A phenylalanine lies on a strand of the target, a DUF1830 domain-containing protein from Cyanophyceae, among both hydrophobic and charged neighbours. The binder is a nanobody, and each variant below is made from the best design so far and compared with it. All structures and outcomes here are a model's predictions, and none was measured in a laboratory.

Target sequence: MAQMSAALFDERFEQILCGYVNTTRQVQILRIANPISSWFERVIFPGQRILFFALPITYLEIYSSEIPSTVLMDKILCDRLRINS

Starting nanobody: EVQLLESGGGEVQPGGSLRLSCAASGFTVSSSLMSWYRQAPGKQREWVSTIIRAGSRSYAESVKGRFTISRDNAKNTLYLQMSSLRAEDTAVYYCAKLRSGSVVINEEDSEYWGQGTLVTVKP

The model cannot place the starting nanobody reliably, so its residues have no known contacts. What happens when Val103→Trp puts a large aromatic ring into CDR3?

The variant underperforms in silico. Its placement is also uncertain, so contacts cannot explain the drop, and Val103 stays.

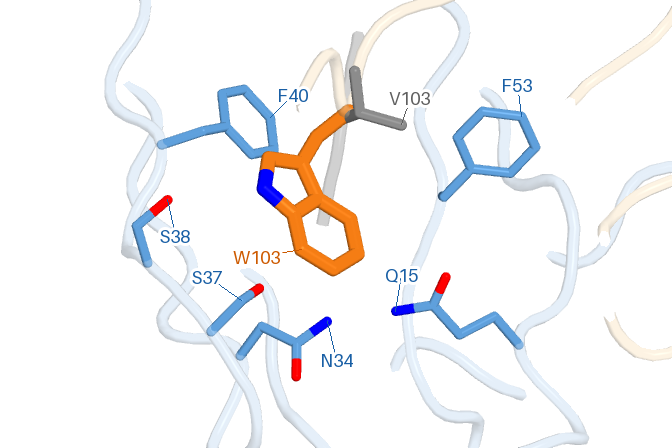
Val103→Trp, with the old side chain in gray, the new one in orange and target residues, including Ser38, Phe40 and Phe53, in blue. In every panel, a dashed line is a polar contact in that particular model; the text goes by what most predictions agree on, which may be fewer bonds.

How does the nanobody respond to two added negative charges, Ser58→Asp in CDR2 and Ser102→Asp in CDR3?

Computed binding goes down, and both serines stay. No dependable interface appears, and the loss cannot be assigned to either aspartate alone.

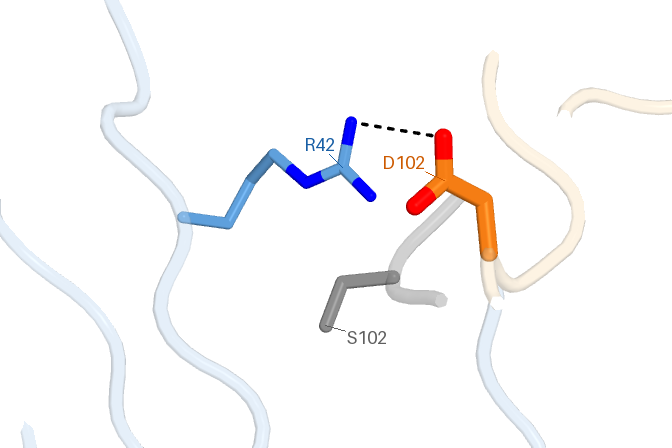
Ser102→Asp in an overlay, with target Arg42.

Val103→Ile adds one carbon to this CDR3 side chain and keeps its branching. Does so modest a mutation register?

By the model, the variant is less likely to bind, and it is set aside. No trustworthy structure shows why, though neither larger side chain has improved on valine.

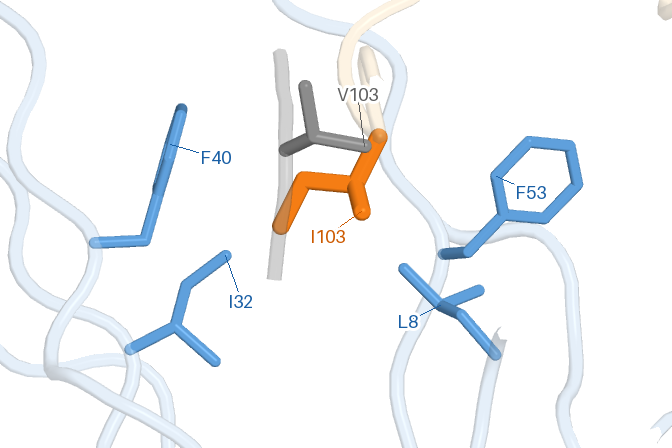
Val103→Ile with target Leu8, Ile32, Phe40 and Phe53.

Arg53→Tyr replaces a positive charge in the nanobody's CDR2 with a ring, while Glu107→Arg reverses a charge in CDR3. What is their joint effect?

The pair is predicted to be damaging and is dropped. The complex remains too uncertain to support a chemical explanation.

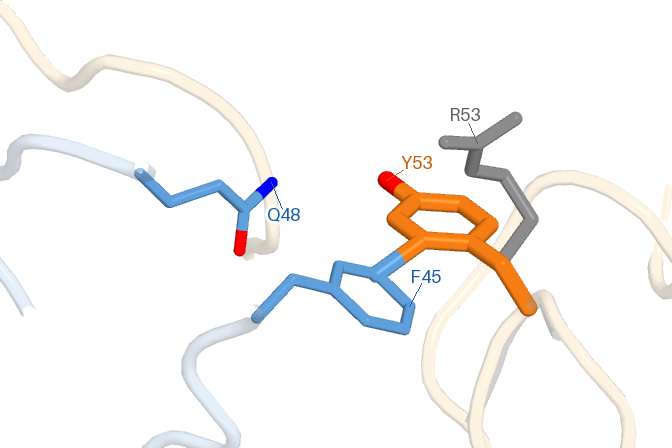
Arg53→Tyr in an overlay, with target Phe45 and Gln48.

What follows from Thr50→Asn, which trades a branched hydroxyl side chain for an amide at the start of CDR2?

Computed binding falls, so Thr50 is retained. The nanobody still has no settled position from which to read a cause.

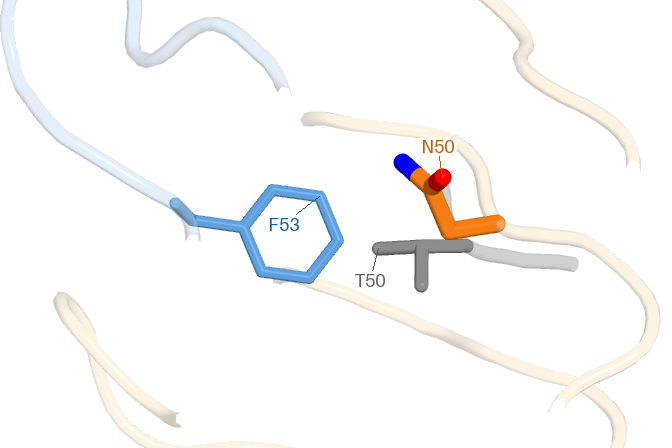
Thr50→Asn with target Phe53.

In CDR3, Gly101→Asn restricts a flexible backbone position and Glu107→Tyr swaps an acid for an aromatic ring. How does this variant compare with the start?

It underperforms in silico and is discarded. Without reliable contacts, there is no telling whether flexibility, charge or size matters here.

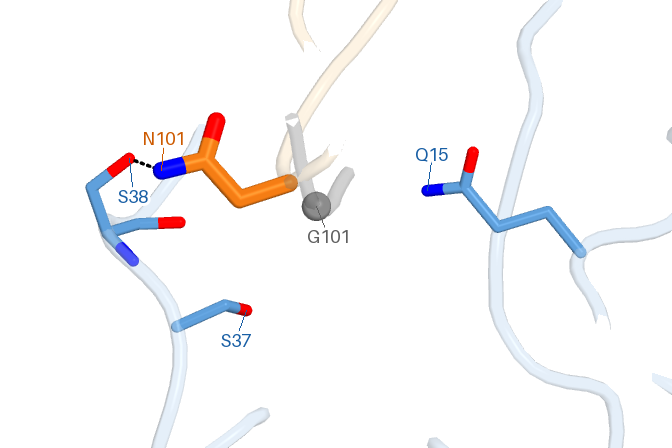
Gly101→Asn with target Gln15, Ser37 and Ser38.

Leu33→Ile moves a branch point in CDR1, and Ser58→Tyr places a ring in CDR2. Neither old residue has a known partner. What does the model make of the pair?

The variant outperforms the start in silico and becomes the best design so far. The nanobody now docks in a defined way, with Ile33 against target Phe53 and Tyr58 against target Leu17. Covering these hydrophobic strand residues probably anchors it, although the credit cannot be divided between the two mutations.

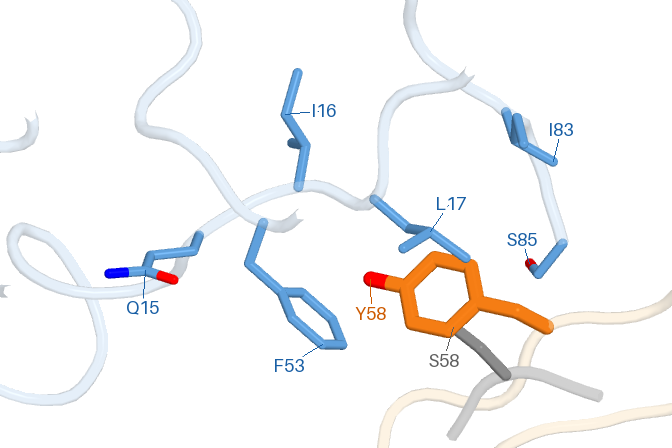
Ser58→Tyr with target residues including Leu17, Phe53 and Ser85.

Ile52 in CDR2 rests on target Phe53. What comes of Ile52→Thr, which keeps the branching in a smaller, more polar side chain?

Computed binding goes up sharply, and the mutation is carried forward. Thr52 still meets target Phe53, and the nanobody's Val103 now reaches that ring too. The smaller residue may leave room for CDR2 and CDR3 to gather around the same phenylalanine.

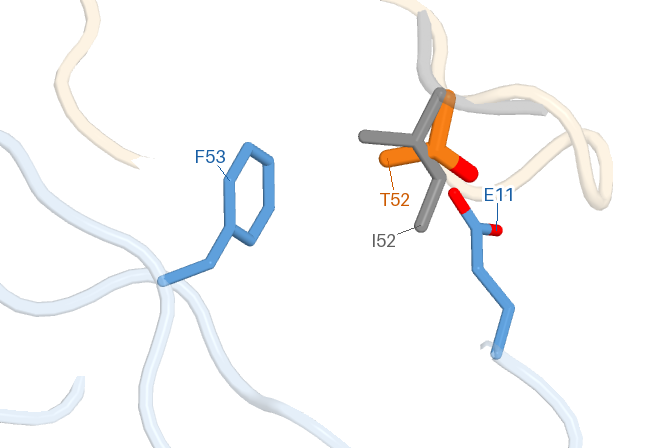
Ile52→Thr in an overlay, with target Glu11 and Phe53.

Arg99 in CDR3 lies close to target Arg42, another positive charge. How does the uncharged, bulky replacement Arg99→Trp fare?

It is predicted to be severely damaging, and Arg99 stays. Trp99 finds no lasting partner, and the nanobody shifts. Its Thr50 gains target Phe53, and its Ala54 and Ser56 reach target Glu14, but its framework Trp47 leaves target Leu17 and Leu51, and its Lys64 loses a hydrogen bond to the backbone of target Asn84. Despite the apparent repulsion, arginine may support the loop's shape, or tryptophan may simply not fit.

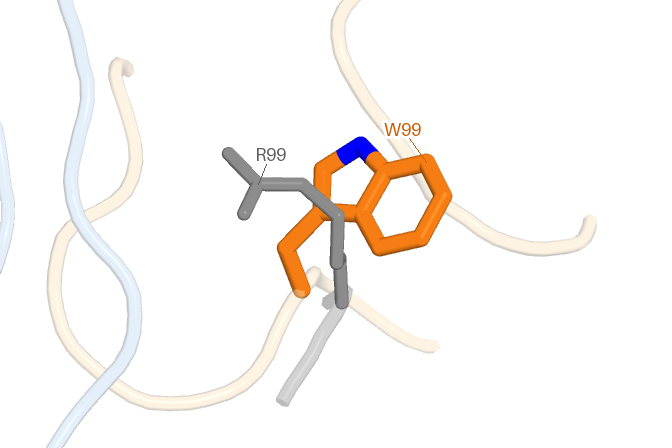
Arg99→Trp in an overlay, with no target residue near enough to draw.

Ala54 in CDR2 has no consistent contact with the target. Does removing its methyl group by Ala54→Gly matter?

The mutation is predicted to be tolerated, with essentially no change, and is not carried forward. Gly54 has no consistent contact either, which suggests that the methyl contributes little.

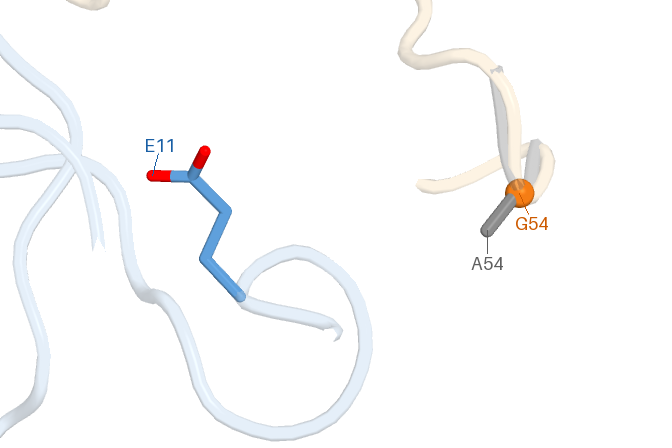
Ala54→Gly with target Glu11.

The nanobody's Arg99 sits near target Arg42, and its Ser102 just grazes the same residue. What happens with Arg99→Leu and Ser102→Tyr together?

The variant is far less likely to bind, by the model, and is dropped. It no longer docks reliably. Both hydrophobic replacements of Arg99 have now accompanied large losses, consistent with a structural role for the arginine, but the bulk of Tyr102 could also be responsible here.

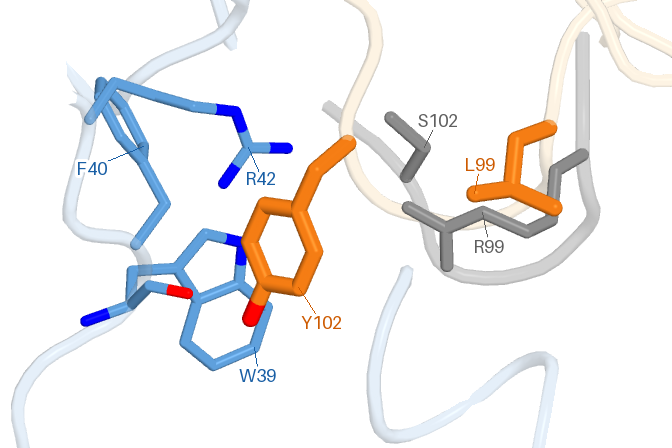
Arg99→Leu and Ser102→Tyr on the earlier design's pose, with target Trp39, Phe40 and Arg42.

In CDR3, Val104 nestles against target Phe40, Arg42 and Ile50. Its neighbour Ile105 touches target Leu17 and Phe53 and shares a backbone hydrogen bond with target Leu51. What if Val104→Leu and Ile105→Val lengthen one and shorten the other?

Computed binding drops steeply, so both old residues remain. The nanobody shifts, and Leu104 keeps only target Phe40. Val105 holds the backbone bond and touches target Leu51 and Phe53, but loses Leu17. The nanobody's Thr52 also leaves target Phe53, and new contacts elsewhere do not compensate. This surface seems to select for shape as well as hydrophobicity, though either mutation could be the main cause.

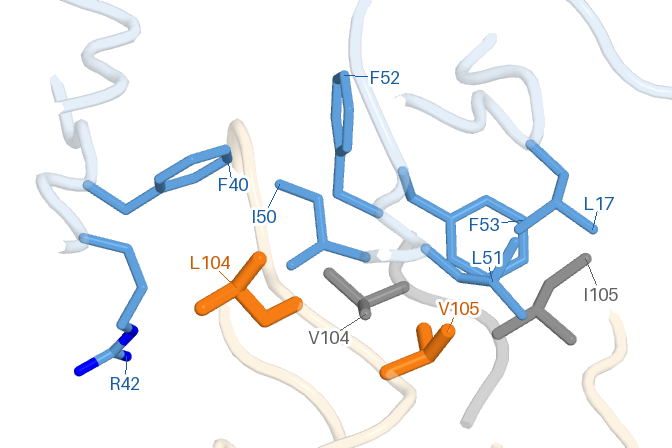
Val104→Leu and Ile105→Val with target residues including Leu17, Phe40, Ile50, Leu51 and Phe53.

The nanobody's Tyr58 lies against target Leu17, Phe53 and Ser85, and its Val104 against target Phe40, Arg42 and Ile50. How does Tyr58→Asp combined with Val104→Ile perform?

It underperforms badly in silico and is not kept. The model can no longer place the nanobody with confidence. Aspartate would bring a charge to a largely hydrophobic patch, and isoleucine might crowd a site that suits valine, but this variant cannot separate the two effects.

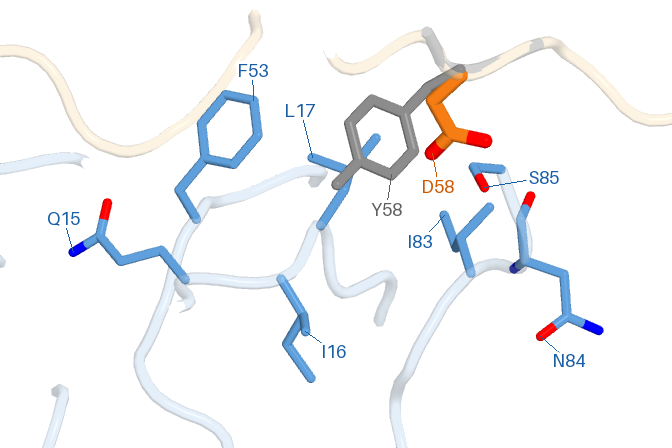
Tyr58→Asp on the earlier design's pose, with target residues including Leu17, Phe53 and Ser85.

Ser102 in CDR3 only brushes target Arg42. What does a larger, hydrophobic side chain do there, as in Ser102→Ile?

The mutation is predicted to be strongly damaging, and serine stays. Ile102 does contact target Ile32 and Phe40, but the nanobody moves. Despite other gains, its Val103 loses target Phe40 and Phe53, and its Lys64 loses the bond to target Asn84. Isoleucine may displace its neighbour from the aromatic patch. A preference for a small, neutral residue would also fit the earlier aspartate and tyrosine variants.

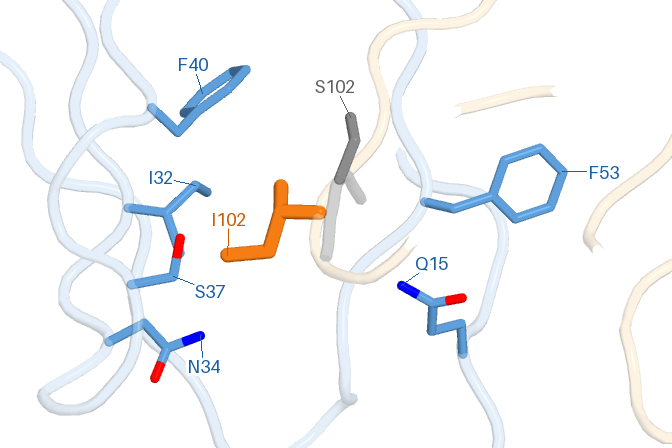
Ser102→Ile in an overlay, with target residues including Ile32, Phe40 and Phe53.

In CDR3, Val103 touches target Phe40 and Phe53 and pairs with the latter's backbone, while Asp109 forms a salt bridge with target Arg42. What results from Val103→Ser with Asp109→Trp?

By the model, binding becomes much less likely, and the variant is discarded. No reliable docking remains. Serine offers the rings little hydrophobic surface and tryptophan cannot form a salt bridge, so either mutation, or both, could explain the loss.

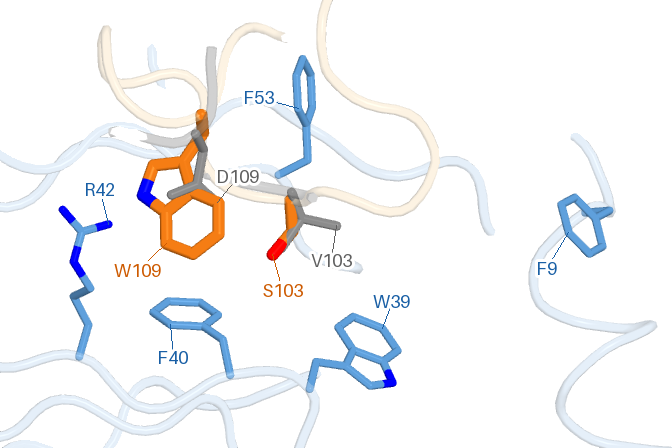
Val103→Ser and Asp109→Trp with target residues including Phe40, Arg42 and Phe53.

Ser110, late in CDR3, makes no regular contact with the target. Does the longer, nonpolar side chain of Ser110→Met make a difference?

It is predicted to be advantageous, giving a new best design so far. Met110 has no regular contact either, but the loop engages differently. Its Ile105 gains target Leu51, and its Asn106 touches target Ile50 and bonds to the backbone of target Arg49, while its Val103 gives up packing against target Phe53. The effect appears indirect, perhaps through the conformation of CDR3.

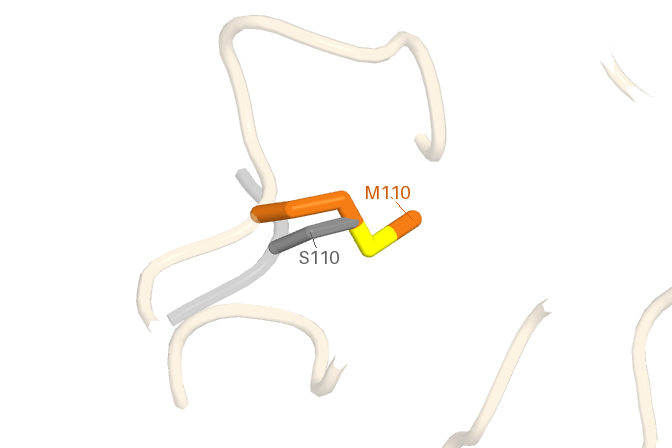
Ser110→Met, with no target residue near enough to draw.

The ring of the nanobody's Tyr58 still covers target Leu17, Phe53 and Ser85. What is the effect of Tyr58→Gly alone?

Computed binding goes down by a wide margin, and tyrosine is retained. Gly58 merely skims target Leu17, Ile83 and Asn84, and a new contact between the nanobody's Trp47 and target Ile83 does not make up for it. This variant isolates position 58 and suggests that the ring's broad hydrophobic face is a major support.

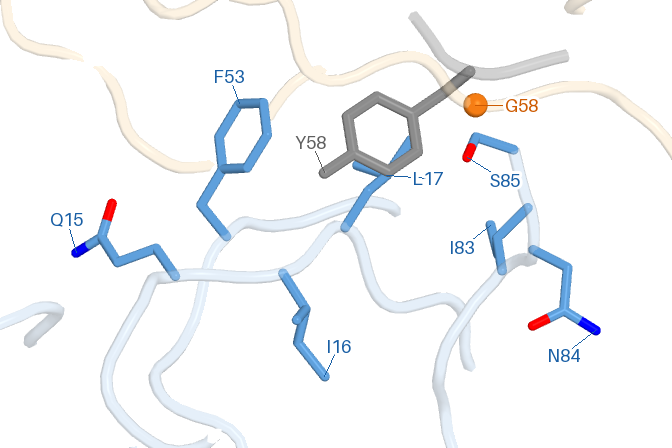
Tyr58→Gly with target residues including Leu17, Phe53, Ile83 and Ser85.

Next door in CDR2, Tyr59 makes only glancing contact with target Ile83. How does Tyr59→Thr compare?

Computed binding is about level, and the mutation is not adopted. Thr59 has no persistent contact, and the nanobody's Asn106 loses its packing against target Ile50 at no evident cost. This ring probably matters less than its neighbour because it covers so little of the target.

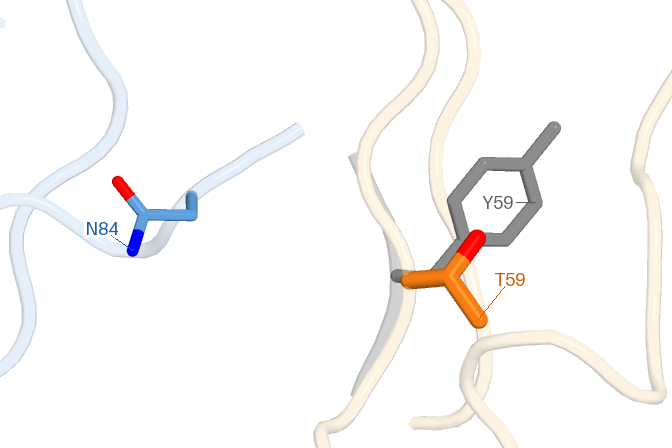
Tyr59→Thr with target Asn84.

Asn106 in CDR3 hydrogen-bonds to the backbone of target Arg49 and Leu51 and leans on target Ile50. What happens when Asn106→Val makes it hydrophobic?

The variant greatly underperforms in silico, so asparagine stays. Val106 only grazes target Arg42, and the nanobody's Ile105 loses its packing against target Leu51. Valine's side chain cannot form hydrogen bonds, and those of the amide probably help hold the loop along the target strand.

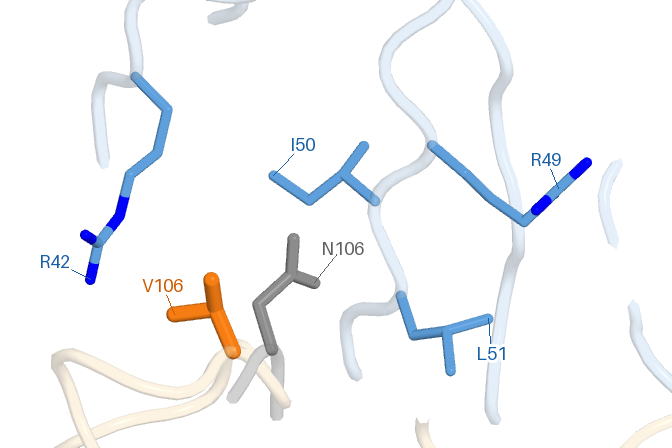
Asn106→Val with target Arg42, Arg49, Ile50 and Leu51.

The best design overall carries Leu33→Ile, Ile52→Thr, Ser58→Tyr and Ser110→Met. It far outperforms the start in silico, and its interface is predicted with confidence.

Final nanobody: EVQLLESGGGEVQPGGSLRLSCAASGFTVSSSIMSWYRQAPGKQREWVSTITRAGSRYYAESVKGRFTISRDNAKNTLYLQMSSLRAEDTAVYYCAKLRSGSVVINEEDMEYWGQGTLVTVKP

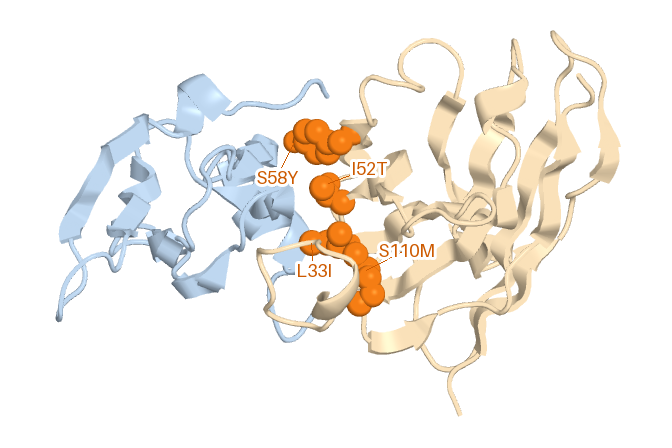
The whole final complex, with the target in pale blue, the nanobody in pale orange and the side chains that differ from the start as orange spheres.

The predictions favor a binder that surrounds target Phe53 and covers the neighbouring Leu17 and Leu51. On the nanobody, that means an aromatic ring at 58, a branched hydrophobic residue at 33 and a compact threonine at 52, supported by framework Trp47.

They also favor a CDR3 that runs along the target's strand, with Val103 and Ile105 pairing backbone to backbone with target Phe53 and Leu51. Among the side chains tried, the valine, valine and isoleucine at binder positions 103 to 105 fare best, and position 106 favors a hydrogen-bonding amide. The nanobody's acidic Glu108 and Asp109 form salt bridges with target Arg42, while methionine at 110 seems to help from outside the interface.

The changes to avoid, by the model, are removing the binder's ring at 58, putting bulk at 102, replacing Arg99 with a hydrophobic residue, resizing 103 to 105 and losing the amide at 106. Binder positions 54 and 59 are more forgiving, each accepting a smaller residue with little change in computed binding.